# A nanobody against an Alicyclobacillus L7Ae-family protein

A surface that mixes hydrophobic side chains with charged ones poses two problems for a binder. Covering the nonpolar patches releases ordered water, but covering a charge costs energy unless a polar partner replaces the water it loses. The target here, a ribosomal L7Ae/L30e/S12e/Gadd45 family protein from Alicyclobacillus sp. SO9, presented such a surface.

Target sequence, possibly one domain of the protein: MIGLARKAGKVSVGSTASFAAVTNRSANAGLLAVDAGGNTSKKFRDKCAFYNIPLLEVFSKEELGRACGRNEATLVTVNDPGFAAKLIEYSGEN

Starting nanobody (VHH): DVQLQESGGGLVQAGGSLRLSCAASGSIDSFYLMGWWRQAPGKEREFVARITSSGYTRLADSVKGRFTISIDSAENTLALQMNRLKPEDTAVYYCFAFSDRLYWGQGTQVTVSS

All structures and effects on binding below were estimates from a structure prediction model, and none was measured. Residues are numbered sequentially along each chain, not by an antibody scheme.

The site included the target's aromatic F83 and Y90 on one helix, the acidic E62 and E63 on another, and loops bearing V58, F59 and E93. The nanobody met it with all three CDR loops and part of its framework. Each design mutated the current lead, initially the starting nanobody, and was compared with it.

## Design 1: S54D

S54D, in CDR2, produced a large predicted loss. The binder's serine had rested against the target's E63, hydrogen bonding to it through both backbone and side chain. With aspartate, no reliable binding arrangement emerged. A carboxylate placed beside another carboxylate probably turned an attraction into a repulsion, and the mutation was dropped.

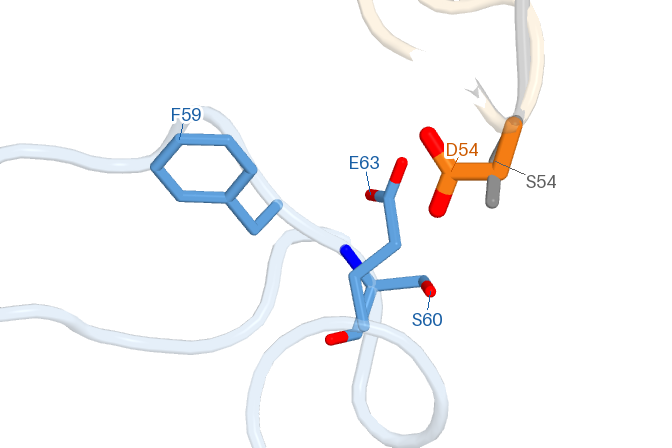
S54D, overlaid on the earlier pose near target F59, S60 and E63, with the old side chain gray, the new one orange and target residues blue. Only one of the repeated predictions is pictured each time, with dashes for its possible hydrogen bonds; a bond that most other predictions lack is treated as absent in the text.

## Design 2: F98V

With F98V in CDR3, the modelled interaction became weaker. Phenylalanine had packed against the target's F83, whereas valine only grazed target Y90 and the nanobody shifted. New hydrogen bonds from binder S53 to target R66 and from binder S54 to target S60 did not make up the difference. Valine was probably too short to reach the nonpolar surface that the ring had covered, and F98 stayed.

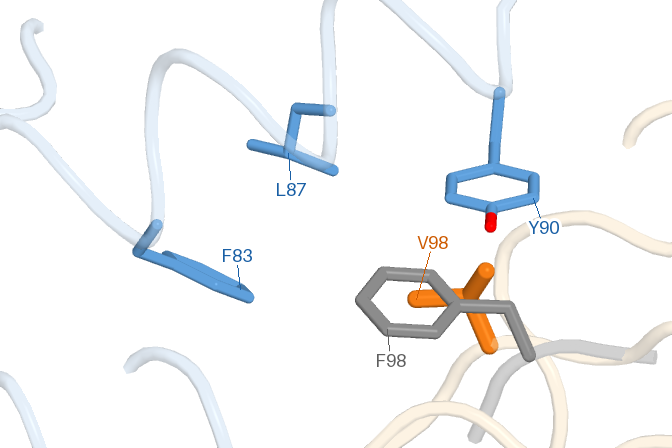
F98V beside the target's F83, L87 and Y90.

## Design 3: T52I+L102V

T52I+L102V was computed to be strongly unfavorable. In CDR2, T52 had packed on the target's V58 and F59 while hydrogen bonding to its E63; in CDR3, L102 had lain against target Y90. The variant could not be placed with confidence and was discarded. Isoleucine keeps threonine's branching but lacks the hydroxyl, a plausible cost beside a glutamate, although this pair could not separate the two mutations.

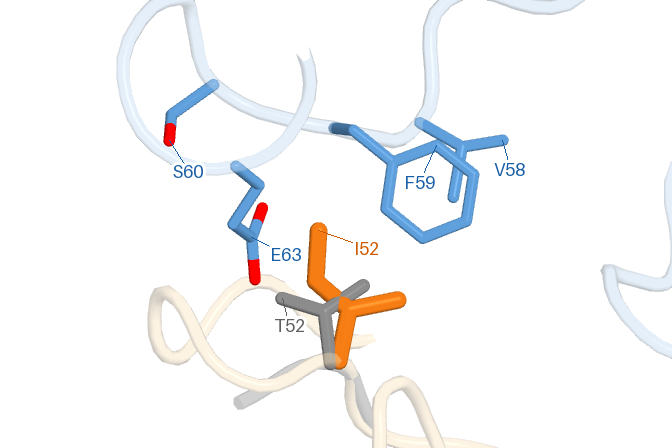
T52I overlaid on the earlier pose, with target V58, F59, S60 and E63.

## Design 4: T52S+F98M

Combining T52S in CDR2 with F98M in CDR3 gave a predicted loss. Serine kept the hydrogen bond to the target's E63 but gave up threonine's packing on target V58 and F59, as might follow from removing a methyl group. The pose moved, and methionine lay against the target's M1 and Y90 instead of F83. Either change could have been responsible, and neither was kept.

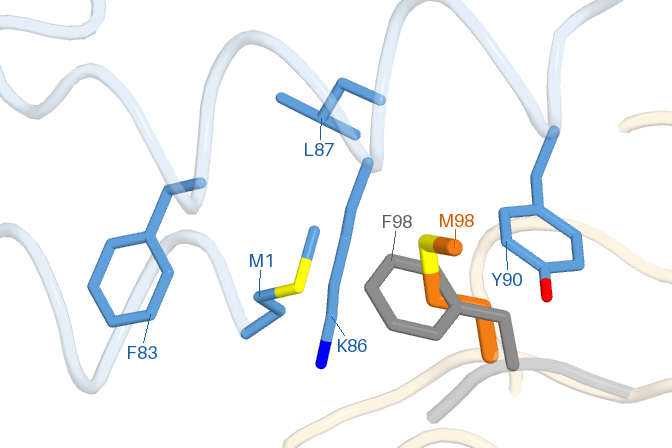
F98M among the target's M1, F83, K86, L87 and Y90.

## Design 5: T52Y

T52Y weakened the modelled interaction. The nanobody settled differently, and the new CDR2 tyrosine packed on the target's E89, away from the V58, F59 and E63 that threonine had touched. Tyrosine also has a hydroxyl, but at the end of a long, rigid ring that probably could not fit the original space. The current lead kept T52.

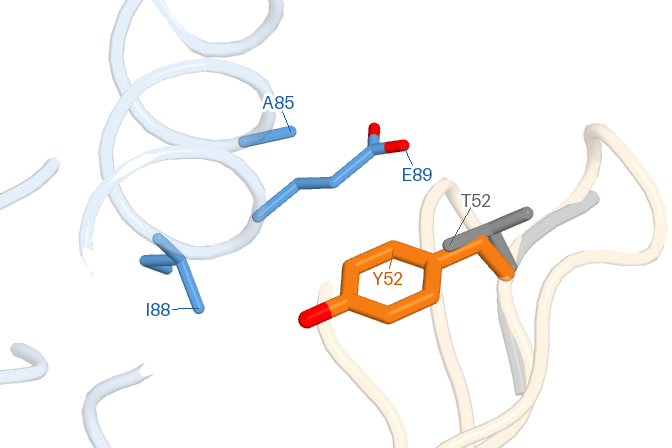
T52Y near target A85, I88 and E89, with the old binder overlaid on the new pose.

## Design 6: R50T+F98Y

A large predicted loss followed R50T+F98Y, and the pair was set aside. R50 in CDR2 had packed on the target's V58 and S91, hydrogen bonded to the S91 backbone and formed a salt bridge with target E93. Threonine has neither the reach nor the charge for this, while tyrosine added a hydroxyl to the CDR3 ring that had met target F83. With no dependable model of the complex, their shares of the loss remained unknown.

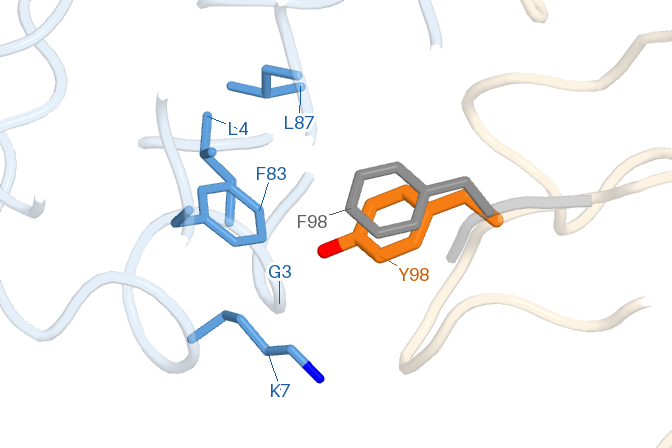
F98Y overlaid on the earlier pose, with target G3, L4, K7, F83 and L87.

## Design 7: L33D+L102I

Under L33D+L102I, the modelled interaction grew much weaker. The binder's L33 in CDR1 had covered the target's F59, and L102 in CDR3 had touched target Y90. The variant found no convincing pose and went no further. Pressing a charged aspartate against a phenyl ring seemed a likelier cause than exchanging leucine for its isomer, but neither mutation was tested alone.

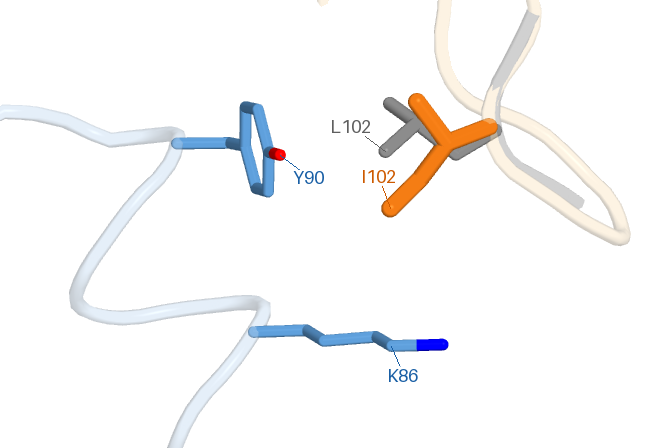
L102I overlaid on the earlier pose, beside target K86 and Y90.

## Design 8: R58K

R58K, in CDR2, brought a predicted gain and became the current lead. Arginine had hydrogen bonded to the backbone of the target's G92; lysine merely brushed target S91, G92 and E93. Elsewhere, binder S53 gained a hydrogen bond to target R66. Lysine preserved a positive charge near E93 with a smaller end group, but the contacts did not clearly explain the improvement.

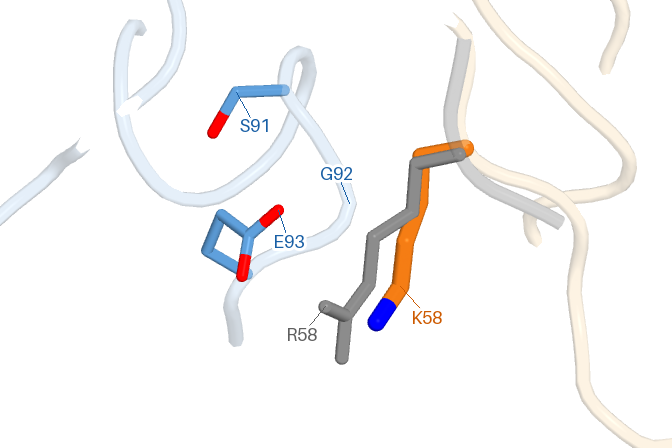
R58K next to the target's S91, G92 and E93.

## Design 9: T52Y+R101F

T52Y+R101F proved strongly unfavorable in the computation, and no settled pose was found. Tyrosine again displaced the small CDR2 threonine that had joined the target's V58, F59 and E63. R101 in CDR3 had made no lasting contact with the target, and making it aromatic offered no rescue. T52Y had already caused a predicted loss alone, though R101F may have added to it. Both were dropped.

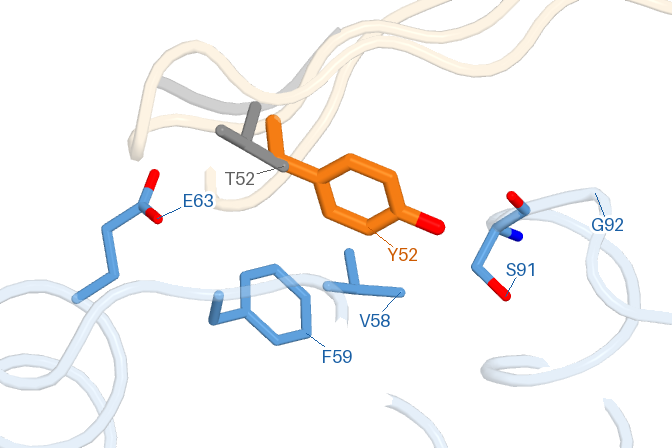
T52Y overlaid on the earlier pose, with target V58, F59, E63, S91 and G92.

## Design 10: S30T+Y32S

The CDR1 pair S30T+Y32S gave a predicted loss and was not retained. In the current lead, binder Y32 packed on the target's M1 and F59 and hydrogen bonded to its L4 backbone. Serine instead touched target I2 and F59, with a backbone-to-backbone hydrogen bond to M1. T30 skimmed target M1, where S30 had made no consistent contact.

Farther away, binder D100 gained packing on target R6, while framework F47 lost its contact with target S91. Reduced nonpolar bulk at position 32 was a reasonable explanation, though not an isolated one.

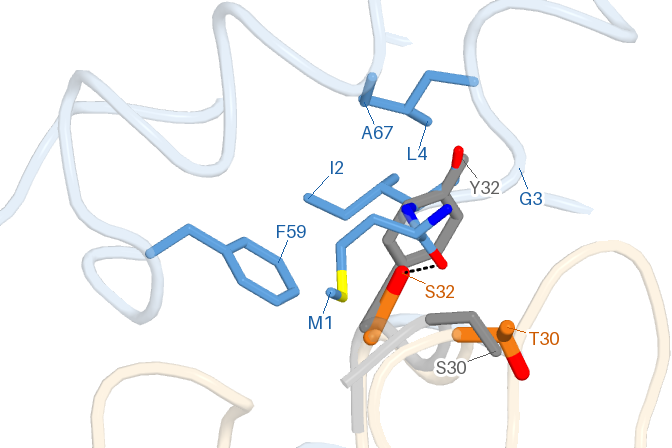
Y32S and S30T near the target's M1, I2, G3, L4, F59 and A67.

## Design 11: Y32P+F96A

Y32P+F96A made the modelled interaction far weaker, leaving no trustworthy pose. It removed two binder rings at once: Y32 in CDR1 from the target's M1 and F59, and F96 in CDR3 from target Y90. Alanine covers little surface, and proline constrains the backbone and removes its amide hydrogen. Any of these effects could have mattered, and the current lead stood.

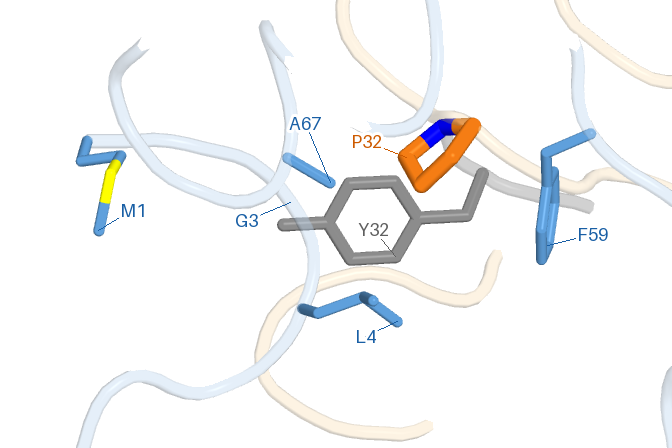
Y32P with the target's M1, G3, L4, F59 and A67.

## Design 12: F98V

F98V, now made in the lead carrying K58, produced a large predicted loss. The CDR3 phenylalanine had been packing against the target's F83, K86 and L87, while valine again made only glancing contact with target Y90. Binder D100 gained packing and a salt bridge with target R6, yet the design was rejected. An added ion pair apparently could not repay the lost nonpolar contact.

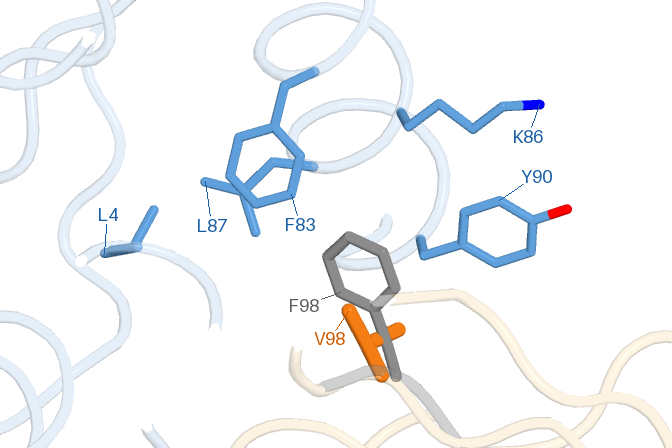
F98V with the target's L4, F83, K86, L87 and Y90.

## Design 13: Y32T+R50W

Y32T+R50W was computed to be very unfavorable and was likewise dropped. Threonine shortened the CDR1 side chain that had covered the target's M1 and F59. In CDR2, tryptophan put a broad, neutral ring where arginine had reached the target's S91 backbone and paired with its E93. No binding mode could be assigned with confidence, and the cost could not be divided between the mutations.

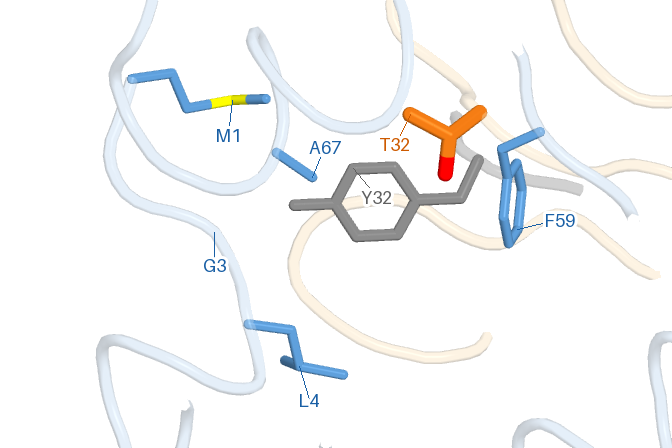
Y32T overlaid on the earlier pose, with target M1, G3, L4, F59 and A67.

## Design 14: S54L+L102V

With S54L+L102V, the modelled interaction became stronger, and both mutations entered the current lead. In CDR2, L54 gave up serine's side-chain hydrogen bond to the target's E63 but kept the backbone one, and it packed against both E62 and E63. Glutamate has methylene groups beneath its charge, and leucine could plausibly rest on these without the repulsion expected of aspartate.

In CDR3, V102 packed on target Y90 as leucine had. The visible change was thus at position 54, but the gain belonged to the pair. The result also suggested that T52I had been the main difficulty in design 3.

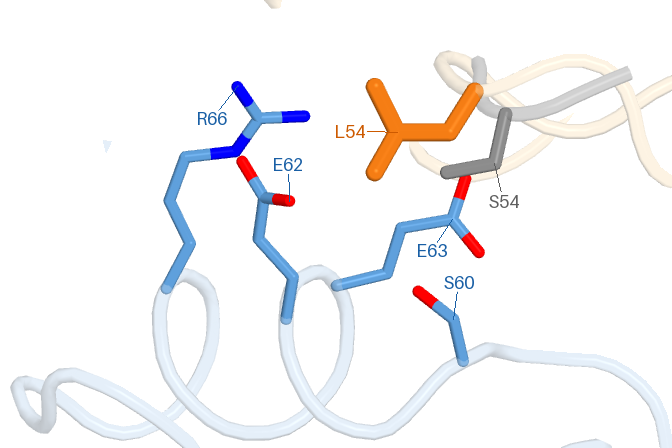
S54L beside the target's S60, E62, E63 and R66.

## Design 15: S53P+R101E

S53P+R101E left the predicted binding essentially unchanged, so the current lead remained. Proline in CDR2 lost serine's backbone and side-chain hydrogen bonds to the target's E63 and kept only a light touch. E101 in CDR3 just reached target K86, where arginine had lacked a regular partner. Binder Y32 also exchanged contact with target A67 for F83. The S53 hydrogen bonds seemed dispensable, unless other changes had offset their loss.

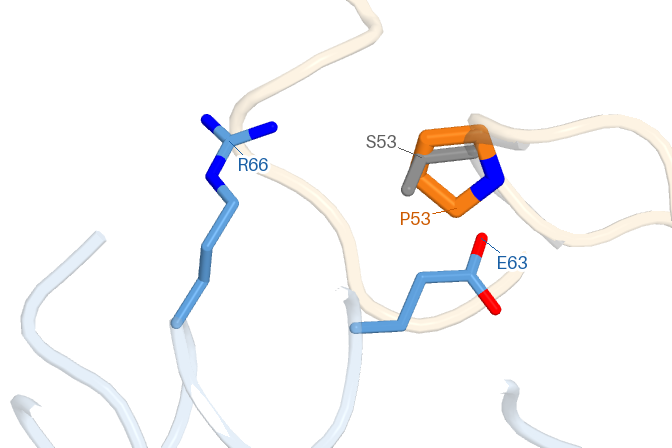
S53P near the target's E63 and R66.

## Design 16: D29S

D29S, in CDR1, made no appreciable difference to the modelled interaction. Neither aspartate nor serine stayed in contact with the target, so removing this charge presumably changed little at the interface. The mutation was not carried forward.

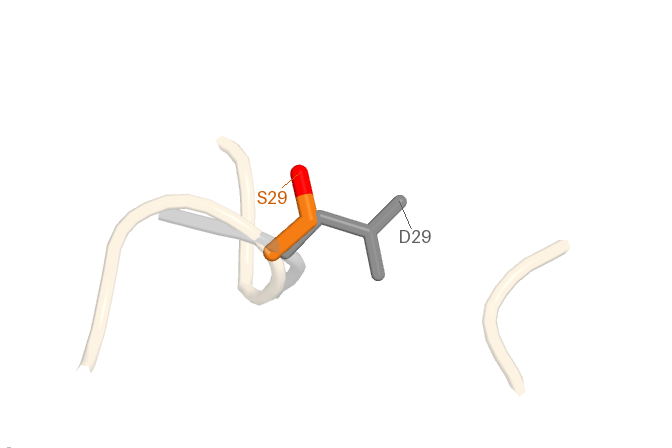
D29S, with no target residue near enough to be drawn.

## Design 17: F96L+F98M

The CDR3 pair F96L+F98M was computed to be about neutral and was not adopted. Leucine still packed on the target's Y90. Methionine kept phenylalanine's contacts with target F83, K86 and L87 and also reached Y90. Binder Y32 gained packing on target F83, and binder K58 on target G92 and E93.

Aromaticity therefore appeared unnecessary at these positions if enough nonpolar reach remained. That pointed toward T52S as the problem in design 4, although the background had changed since then.

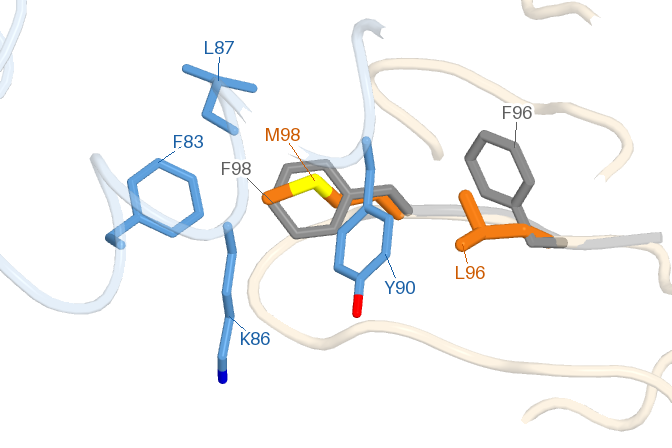
F98M and F96L against the target's F83, K86, L87 and Y90.

## Design 18: R50Q

R50Q, in CDR2, caused a large predicted loss, with no credible pose remaining. Glutamine can donate hydrogen bonds, but it is shorter than arginine and uncharged. It could not reproduce the salt bridge to the target's E93 and may have fallen short of target V58 and S91. This single mutation showed the importance of R50 that designs 6 and 13 had only suggested, and arginine stayed.

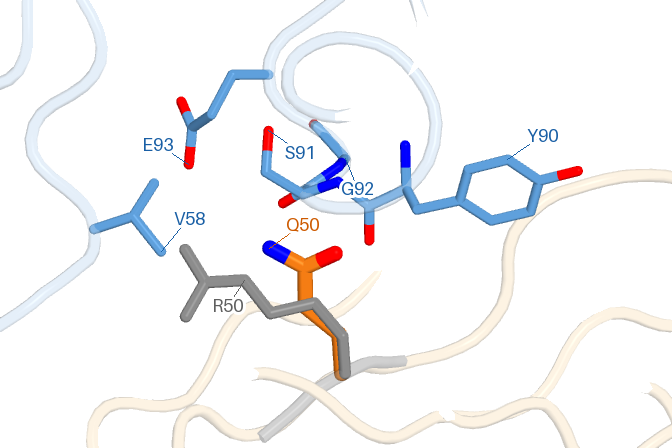
R50Q overlaid on the earlier pose, with target V58, Y90, S91, G92 and E93.

## Design 19: Y32L+S53P

Y32L+S53P was computed to be favorable and became the current lead. In CDR1, leucine retained tyrosine's packing on the target's M1, L4 and F59, while losing contact with A67 and the hydrogen bonds to the G3 and L4 backbone. In CDR2, proline again traded serine's hydrogen bonds to target E63 for a faint contact. Binder D100 gained a salt bridge with target R6.

Since S53P had been part of a neutral pair, leucine was the likelier contributor, though this was not isolated. Unlike serine, threonine or proline, it may have filled the nonpolar patch well, and it had no hydroxyl to bury.

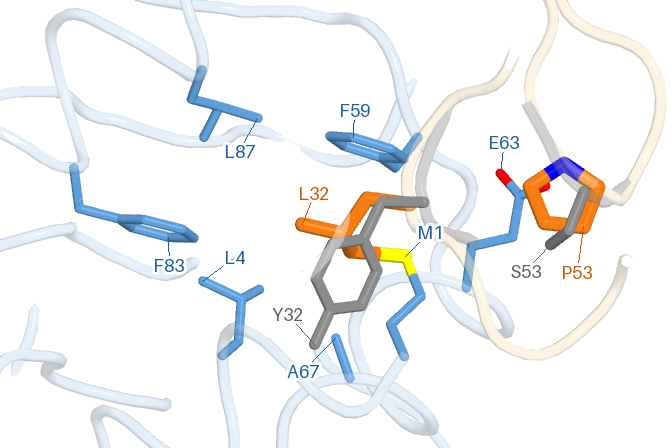
Y32L and S53P with the target's M1, L4, F59, E63, A67, F83 and L87.

## What the target asks of a binder

The best design combined Y32L+S53P+S54L+R58K+L102V. Its interface was modelled with confidence, and it showed a large predicted gain over the starting nanobody.

Final sequence: DVQLQESGGGLVQAGGSLRLSCAASGSIDSFLLMGWWRQAPGKEREFVARITPLGYTKLADSVKGRFTISIDSAENTLALQMNRLKPEDTAVYYCFAFSDRVYWGQGTQVTVSS

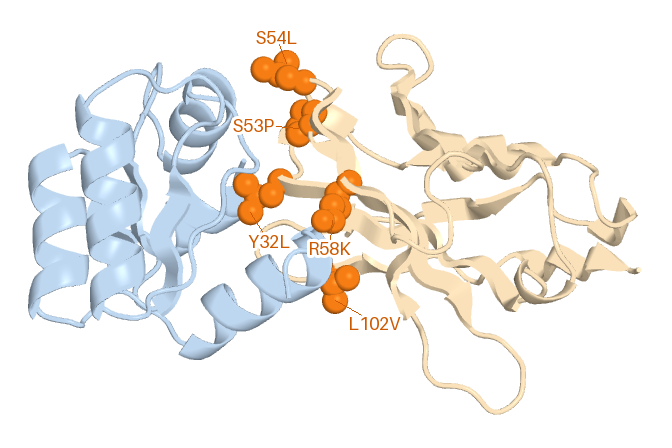
The whole final complex, with the target pale blue, the binder pale orange and the side chains that differ from the start as orange spheres.

The predictions favored broad nonpolar coverage. Binder L32 and L33 covered the target's F59, with L32 extending to its M1 and L4. Binder F96, F98 and V102 gathered around target Y90, joined by the unmutated framework residues W37 and W104. Position 98 needed length to reach target F83, K86 and L87, which phenylalanine or methionine supplied, and leucine could stand in at position 96.

Among the polar residues, the models favored keeping binder R50, which linked the target's S91 backbone and E93, and T52, whose methyl and hydroxyl suited the junction of target V58, F59 and E63. They preferred lysine to arginine at binder position 58, and accepted leucine at 54 against the target's glutamates, with proline beside it.

The clearest changes to avoid, by prediction, were aspartate at binder position 54, valine at 98, tyrosine at 52 and replacement of R50. Designs with a small residue at 32 or 96, or aspartate at 33, also fared poorly, though always alongside another mutation. Several side-chain hydrogen bonds could be given up, provided that R50, T52 and the nonpolar packing remained.